# Tuning a nanobody against Bacillus subtilis DinB

The target is the protein DinB from Bacillus subtilis. The site is a mostly helical surface of mixed hydrophobic and charged residues, together with the loop that ends the sequence shown.

Target sequence: MSDFAFKLYEYNVWANQQIFNRLKELPKEIYHQEIQSVFPSISHVLSHVYLSDLGWIEVFSGKTLSDALALAEQLKEQTEAKEIEEMEDLFLRLSERYILFLQQKEQLNKPLQIQNPSSGIMKTTVSELLPHVVNHGTYHRGNITAMLRQAGYASAPTDYGLYLFMTKTEKA

Starting nanobody: QLQLVESGGGLVQAGGSMRLSCAASRNIFLLVLGWHRQAPGKQRELVAKIGLITPDYADSVKGRFTISRDNTKNTVYLQMNSLKVEDTAVYYCAAAKLGQKWEYWGQGTQVTVSS

Co-folded model of the target and the binder:
Amino acid sequence: MSDFAFKLYEYNVWANQQIFNRLKELPKEIYHQEIQSVFPSISHVLSHVYLSDLGWIEVFSGKTLSDALALAEQLKEQTEAKEIEEMEDLFLRLSERYILFLQQKEQLNKPLQIQNPSSGIMKTTVSELLPHVVNHGTYHRGNITAMLRQAGYASAPTDYGLYLFMTKTEKA
Amino acid sequence: QLQLVESGGGLVQAGGSMRLSCAASRNIFLLVLGWHRQAPGKQRELVAKIGLITPDYADSVKGRFTISRDNTKNTVYLQMNSLKVEDTAVYYCAAAKLGQKWEYWGQGTQVTVSS
Repeated sequence: MSDFAFKLYEYNVWANQQIFNRLKELPKEIYHQEIQSVFPSISHVLSHVYLSDLGWIEVFSGKTLSDALALAEQLKEQTEAKEIEEMEDLFLRLSERYILFLQQKEQLNKPLQIQNPSSGIMKTTVSELLPHVVNHGTYHRGNITAMLRQAGYASAPTDYGLYLFMTKTEKA
Repeated sequence: QLQLVESGGGLVQAGGSMRLSCAASRNIFLLVLGWHRQAPGKQRELVAKIGLITPDYADSVKGRFTISRDNTKNTVYLQMNSLKVEDTAVYYCAAAKLGQKWEYWGQGTQVTVSS
């Protein structure tokens, strides 16, 4: 169970890097360009994903969901204003934090109780929630793909199956 | 440009243990790290690799070898236990960007296992 969650998170790091590499190939104005879609711009999508991932690592580390949501709201405008290279660096540093946390195997199955403002207490573990972080990233990378198509550009491939082909078919 | 430098090789008796180290000249965080080996007259083969978290091993070394990484020291290790004569080879440290083929290679360190 935990081994699979690690592999999914490694995929998530790769998939985000594919998106950043593609965005750096495009005209720089695309990142903040207003696109009539589920978010006002690609920068808003990536800011949302970043802040969500930040919130979850805060919760994994012992903060309340309420505290994590407050932090996300505090950082929202400044995060949305960053340029693509700064956002890439933020994602990189956040990924380092996740990797260091996940190397503490005893943390993965420790019980978590998370107070949801609208529905009560969820009893769970890091190993159960980590796939949500990846799934949420995948959902919004799909939004970015659609928004890029609206702007006239292809996105980068980020399929999990592609990742598996690239990493499991190579023999030394 | 990334440079990889192996150390820790040498002569060891069968059944013994040895630890190889590989120092990288730059940050290794987003790199897949690996150890390959080449015995005389044979093709180079992957021995062990480690992604950001998860190790993977050749069947011939499972249970005997352990790969690990220390990102703060930009170093990857190979702990080799229960060494056999057939483990004799030049061992190469290698690195690749996540999801890509091996791009960076060290110059190798000799490991000789005597009977």

All structures and binding effects here are computed predictions, not laboratory measurements. Numbering runs sequentially along each chain rather than by an antibody scheme. Each step changes the running best nanobody, initially the starting design, and is compared with it.

## Step 1

What does Val32→Lys in CDR1 do?

Prediction: It is expected to enhance affinity and joins the running best. Valine had no steady partner, whereas lysine lies against target Glu170 and forms a salt bridge. Binder Thr54 also gains a hydrogen bond to target Glu10, so either interaction may contribute.

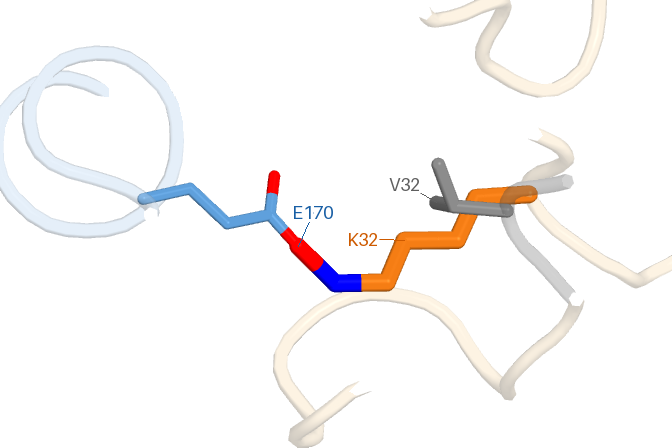
Val32→Lys beside target Glu170, with the old side chain gray, the new one orange and the target blue. Each close-up shows one of several predicted models, with close polar atoms joined by dashes; the text follows the consensus of the predictions, so the two can differ.

## Step 2

How does Leu30→Phe in CDR1 fare?

Prediction: Affinity is expected to stay about level, so leucine remains. Leucine touches target Leu92, and the larger ring also reaches Val13, Ser95 and Glu96, without evident benefit.

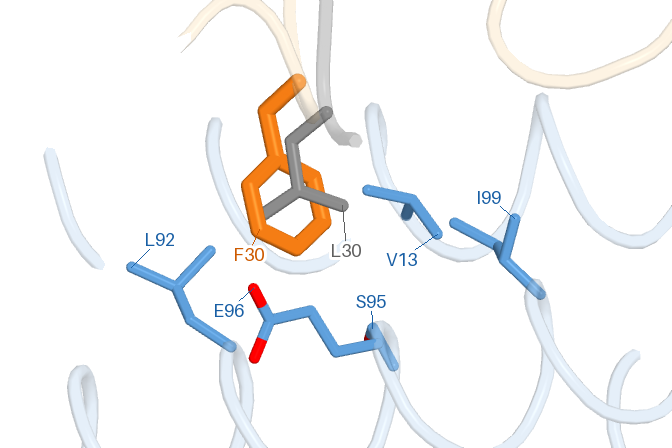
Leu30→Phe with target Val13, Leu92, Ser95, Glu96 and Ile99.

## Step 3

What follows from Lys49→Tyr in CDR2?

Prediction: Little difference in affinity is expected, and lysine stays. Tyrosine gives up a hydrogen bond to the target's Thr167 backbone and a salt bridge to Glu170. A new salt bridge between binder Asp56 and target Lys171 may compensate.

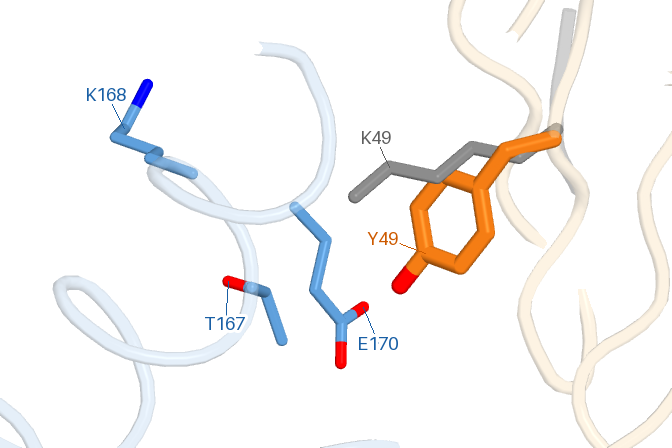
Lys49→Tyr with target Thr167, Lys168 and Glu170.

## Step 4

What if Lys32→Thr in CDR1 accompanies Gln100→Gly in CDR3?

Prediction: The pair is expected to leave affinity much the same and is not kept. Both positions lose touch with target Glu170, as does the salt bridge from binder Lys49, while binder Trp102 gains a hydrogen bond to the target's Ala172 backbone. The charge pairs thus appear replaceable in this combination.

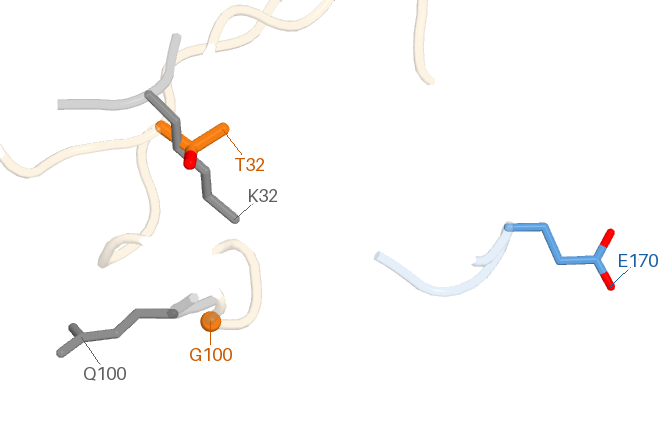
Lys32→Thr and Gln100→Gly with target Glu170.

## Step 5

What is the effect of Trp102→Val in CDR3?

Prediction: This change is expected to reduce affinity and is dropped. Tryptophan only grazes target Glu170 and Lys171, yet with valine the nanobody cannot be placed reliably. Those faint contacts do not explain the loss.

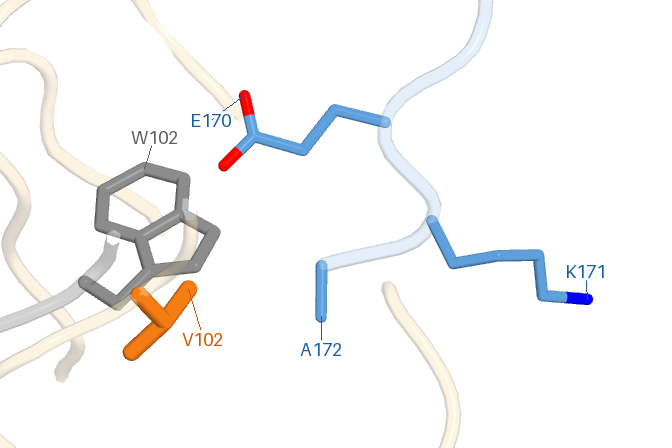
Trp102→Val with target Glu170, Lys171 and Ala172.

## Step 6

How do Phe29→Ile in CDR1 and Gly51→Tyr in CDR2 act together?

Prediction: They are expected to reduce affinity sharply, and the running best stands. Phe29 rested on target Glu96 and Gly51 skimmed target Glu10; afterward, no dependable binding arrangement emerges. Tyrosine may crowd a space suited to glycine, but this step cannot separate the changes.

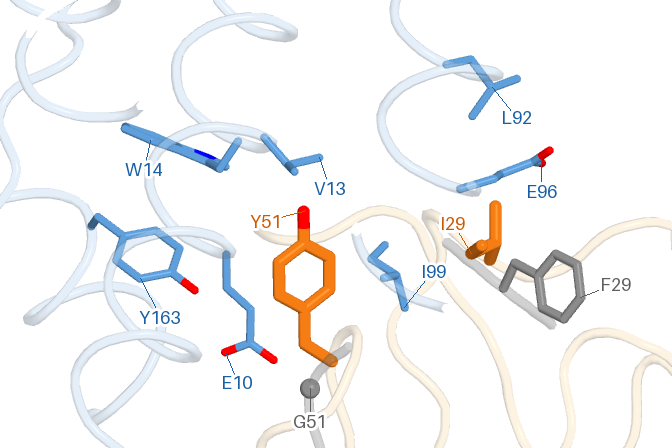
Phe29→Ile and Gly51→Tyr with target residues including Glu10, Trp14, Glu96 and Ile99.

## Step 7

What happens with Leu52→His in CDR2?

Prediction: Histidine is expected to reduce affinity, so leucine stays. Leucine sits against target Glu10, Val13 and Ile99, with its backbone hydrogen-bonded to Glu10. The variant's docking is uncertain, perhaps because a polar ring suits the hydrophobic part of this patch poorly.

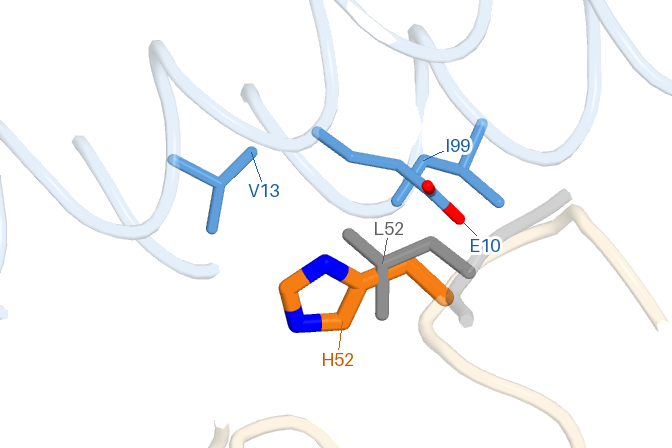
Leu52→His with target Glu10, Val13 and Ile99.

## Step 8

Where does Trp102→Tyr in CDR3 lead?

Prediction: Expected affinity is about unchanged, and tryptophan remains. Tyrosine still brushes target Glu170. Since valine fared worse, an aromatic ring may matter here, possibly by supporting the loop.

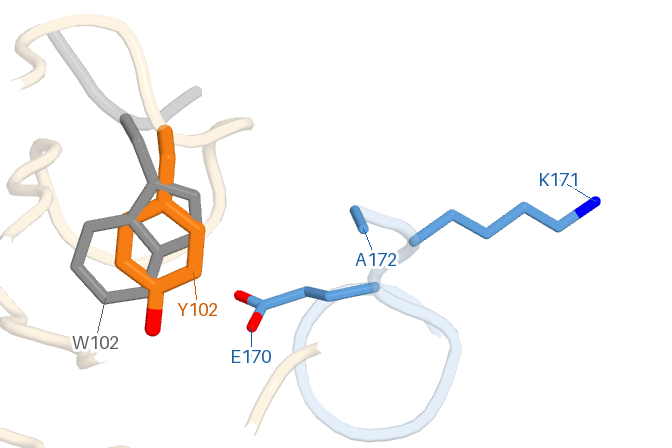
Trp102→Tyr with target Glu170, Lys171 and Ala172.

## Step 9

What do Ile53→Leu and Pro55→Thr in CDR2 do?

Prediction: Together they are expected to enhance affinity, and both enter the running best. Leu53 retains contact with target Phe6, Ile99 and Leu102 and now also leans on Glu10, while binder Thr54 settles against target Phe6 and Glu10. Position 55 has no steady contact before or after, though removing proline may relax the loop. Neither change can be credited alone.

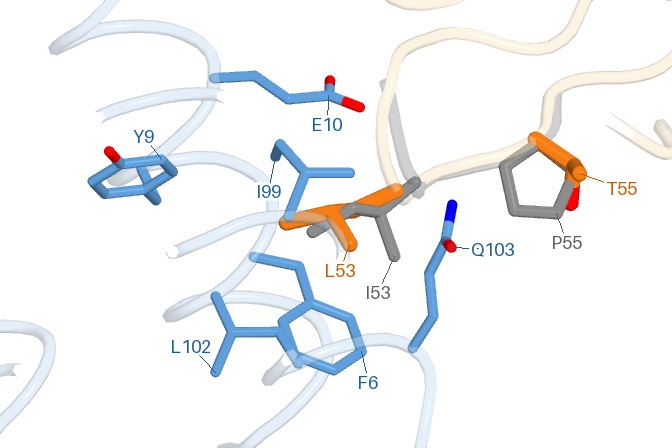
Ile53→Leu and Pro55→Thr with target residues including Phe6, Glu10, Ile99 and Leu102.

## Step 10

How does Leu30→Val in CDR1 compare?

Prediction: Similar affinity is expected, so leucine stays. The shorter valine keeps target Leu92 but loses Glu96, which instead hydrogen-bonds to binder Asn27. Position 30 seems to accept hydrophobic residues of several sizes.

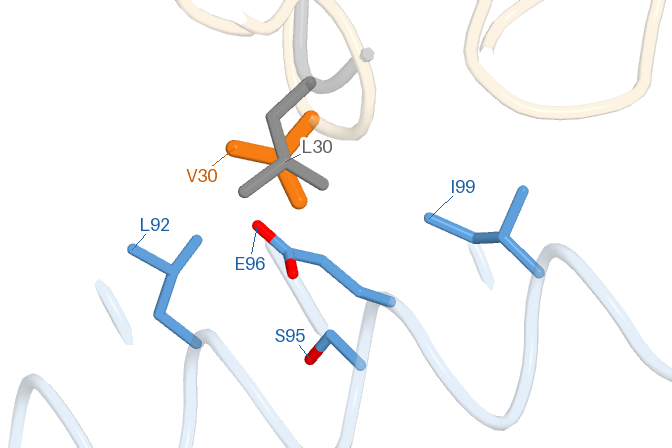
Leu30→Val with target Leu92, Ser95, Glu96 and Ile99.

## Step 11

What comes of Leu52→Lys in CDR2?

Prediction: It is expected to reduce affinity greatly and is discarded. Leucine's fit against target Glu10, Val13 and Ile99 gives way to an unreliable placement. Despite the nearby glutamate, burying a charge against hydrophobic residues is probably costly.

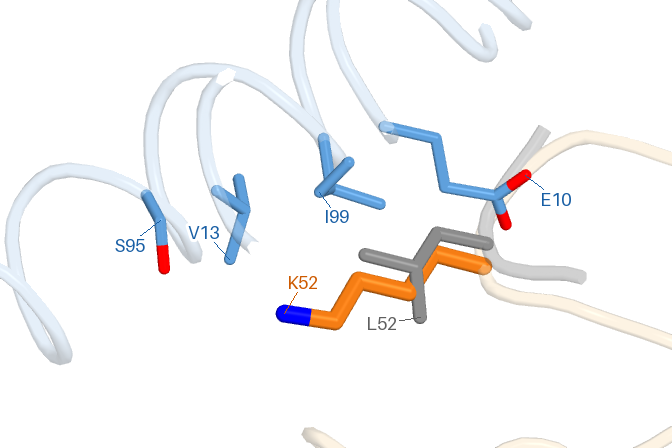
Leu52→Lys with target Glu10, Val13, Ser95 and Ile99.

## Step 12

How does the design respond to Gly99→Leu in CDR3?

Prediction: The change is expected to reduce affinity, and glycine stays. Glycine scarcely meets target Trp14 and Met166, whereas leucine presses on both, plus Tyr163 and Thr167. The added contact may come at the price of crowding or backbone strain.

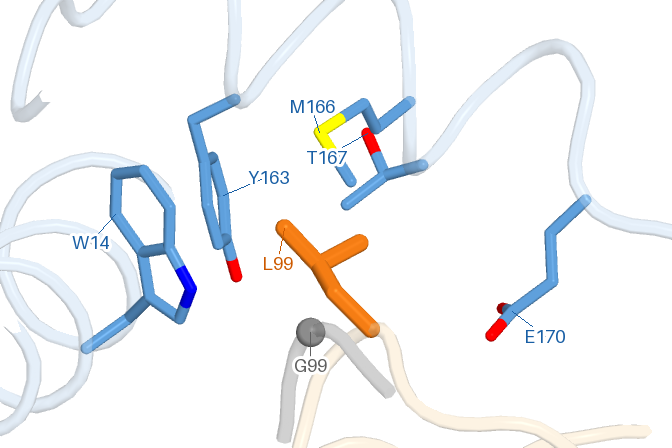
Gly99→Leu with target Trp14, Tyr163, Met166, Thr167 and Glu170.

## Step 13

What results from Leu52→Arg with Thr54→Asn in CDR2?

Prediction: The pair is expected to reduce affinity steeply and is set aside. It replaces both the leucine against target Val13 and Ile99 and a threonine that touches target Phe6 and Lys7 and hydrogen-bonds to Glu10. No trustworthy arrangement remains. Earlier changes at 52 make arginine suspect, but asparagine may contribute.

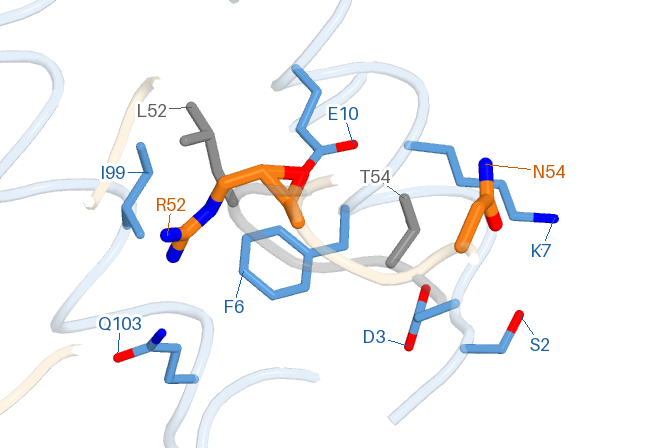
Leu52→Arg and Thr54→Asn with target residues including Phe6, Lys7, Glu10 and Ile99.

## Step 14

What if Lys49→Tyr in CDR2 is paired with Gln100→Lys in CDR3?

Prediction: Affinity is expected to hold roughly steady, and neither is kept. Position 49 trades its bonds with target Thr167 and Glu170 for contact with Lys171, while binder Lys100 barely reaches the target. Binder Lys32 loses its salt bridge, perhaps offset by one between binder Asp56 and target Lys171.

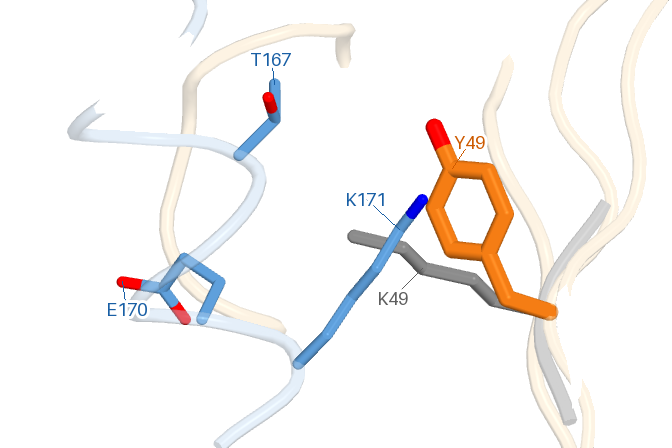
Lys49→Tyr with target Thr167, Glu170 and Lys171.

## Step 15

What does Leu53→His in CDR2 bring?

Prediction: No clear shift in affinity is expected, so leucine remains. Histidine loses target Ile99 and Leu102 but keeps Phe6 and the backbone hydrogen bond to Glu10. New hydrogen bonds, from histidine to target Asp3 and from binder Asn71 to target Gln103, may balance the lost packing.

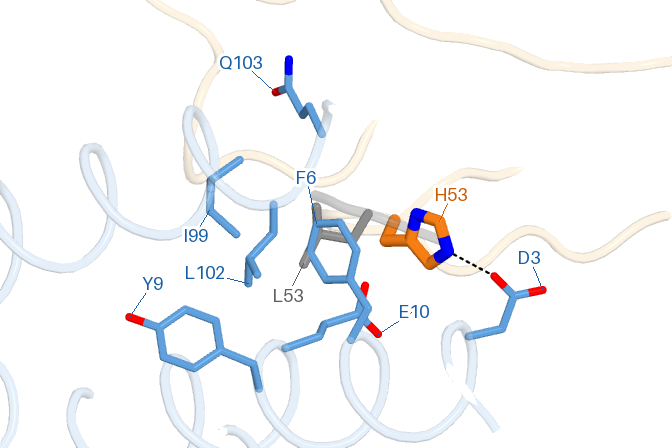
Leu53→His with target residues including Asp3, Phe6, Glu10, Ile99 and Leu102.

## Step 16

How does Lys32→Pro in CDR1 fare?

Prediction: Proline is expected to reduce affinity severely, and lysine stays. The charge that paired with target Glu170 is gone and the docking becomes uncertain. Because steps 4 and 14 tolerate losing that bridge, proline's backbone constraint is the likelier cause.

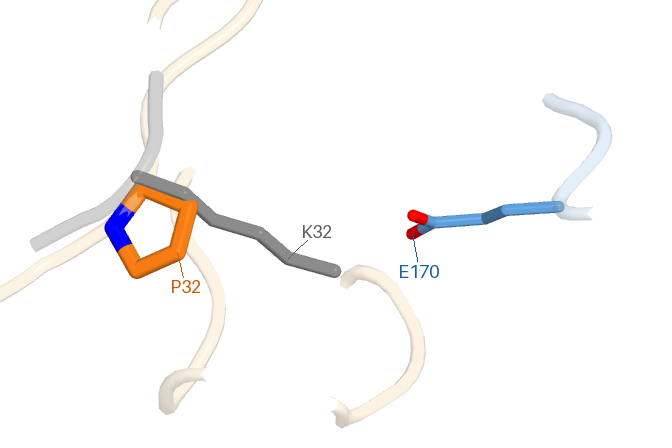
Lys32→Pro with target Glu170.

## Step 17

What is the effect of Gln100→Glu in CDR3?

Prediction: Expected affinity hardly moves, and glutamine is retained. Either residue only skims target Glu170, which may be why the added negative charge carries no clear penalty.

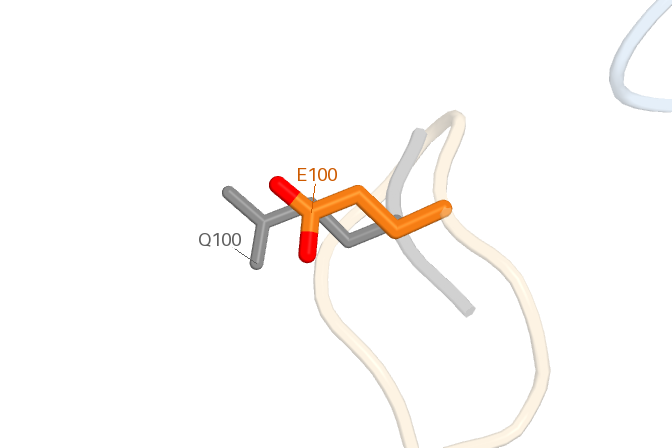
Gln100→Glu, with no target residue near enough to be drawn.

## Step 18

What follows from Gly99→Phe in CDR3?

Prediction: It is expected to reduce affinity strongly and is rejected. Glycine lightly touched target Trp14 and Met166; with phenylalanine, the nanobody finds no convincing position. Together with the leucine result, this suggests tight space or a need for glycine's flexibility.

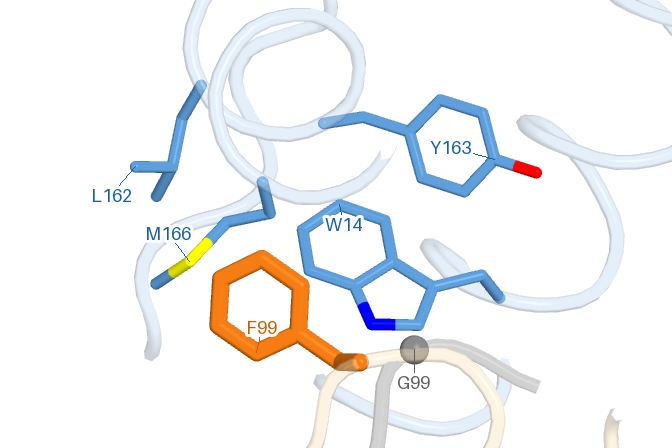
Gly99→Phe with target Trp14, Leu162, Tyr163 and Met166.

## Step 19

What does Phe29→Ile in CDR1 do alone?

Prediction: It is expected to enhance affinity greatly and joins the running best. Both side chains contact target Glu96, Ile99 and Leu100, so their partners do not explain the gain. The smaller isoleucine may let the nanobody seat better, as binder Leu30, Asn71 and Trp102 gain contacts with target Ser95, Gln103 and Ala172, respectively. This points to Gly51→Tyr as the trouble in step 6, although CDR2 has changed since then.

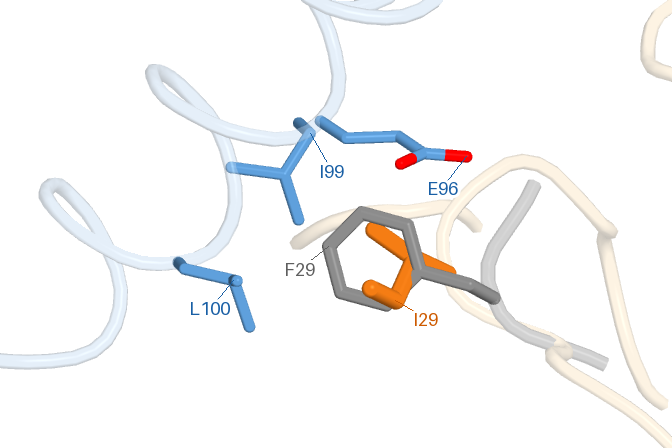
Phe29→Ile with target Glu96, Ile99 and Leu100.

## What DinB wants from a binder

The overall best design carries Phe29→Ile, Val32→Lys, Ile53→Leu and Pro55→Thr. Together they are expected to enhance affinity greatly over the start, though the modelled interface is only moderately certain.

Final nanobody: QLQLVESGGGLVQAGGSMRLSCAASRNIILLKLGWHRQAPGKQRELVAKIGLLTTDYADSVKGRFTISRDNTKNTVYLQMNSLKVEDTAVYYCAAAKLGQKWEYWGQGTQVTVSS

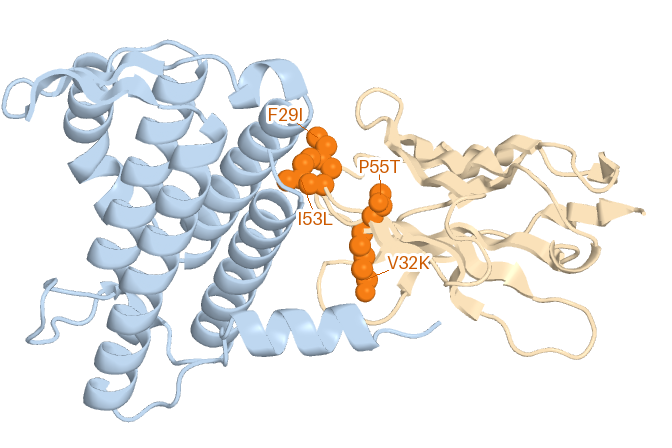
The final complex, with the target pale blue, the binder pale orange and side chains that differ from the start as orange spheres.

The predictions favor a CDR2 whose backbone at positions 52 to 54 hydrogen-bonds to target Glu10. Binder Leu52 covers target Val13 and Ile99, Leu53 meets target Phe6 and Leu102, and Thr54 adds a further hydrogen bond to Glu10. Aliphatic residues extend this core: binder Ile29 against target Glu96, Ile99 and Leu100, and the unvaried Leu98 against target Val13 and Trp14.

At the edge, binder Lys32 and Lys49 pair with target Glu170, though other contacts seem able to substitute. Binder position 102 appears to prefer an aromatic ring, while 30, 49, 53 and 100 tolerate the alternatives tried.

The predictions disfavor polar or charged residues at binder position 52, bulk at 99 and probably 51, proline at 32 and valine at 102. They do not consistently reward a larger side chain merely for touching more of the target.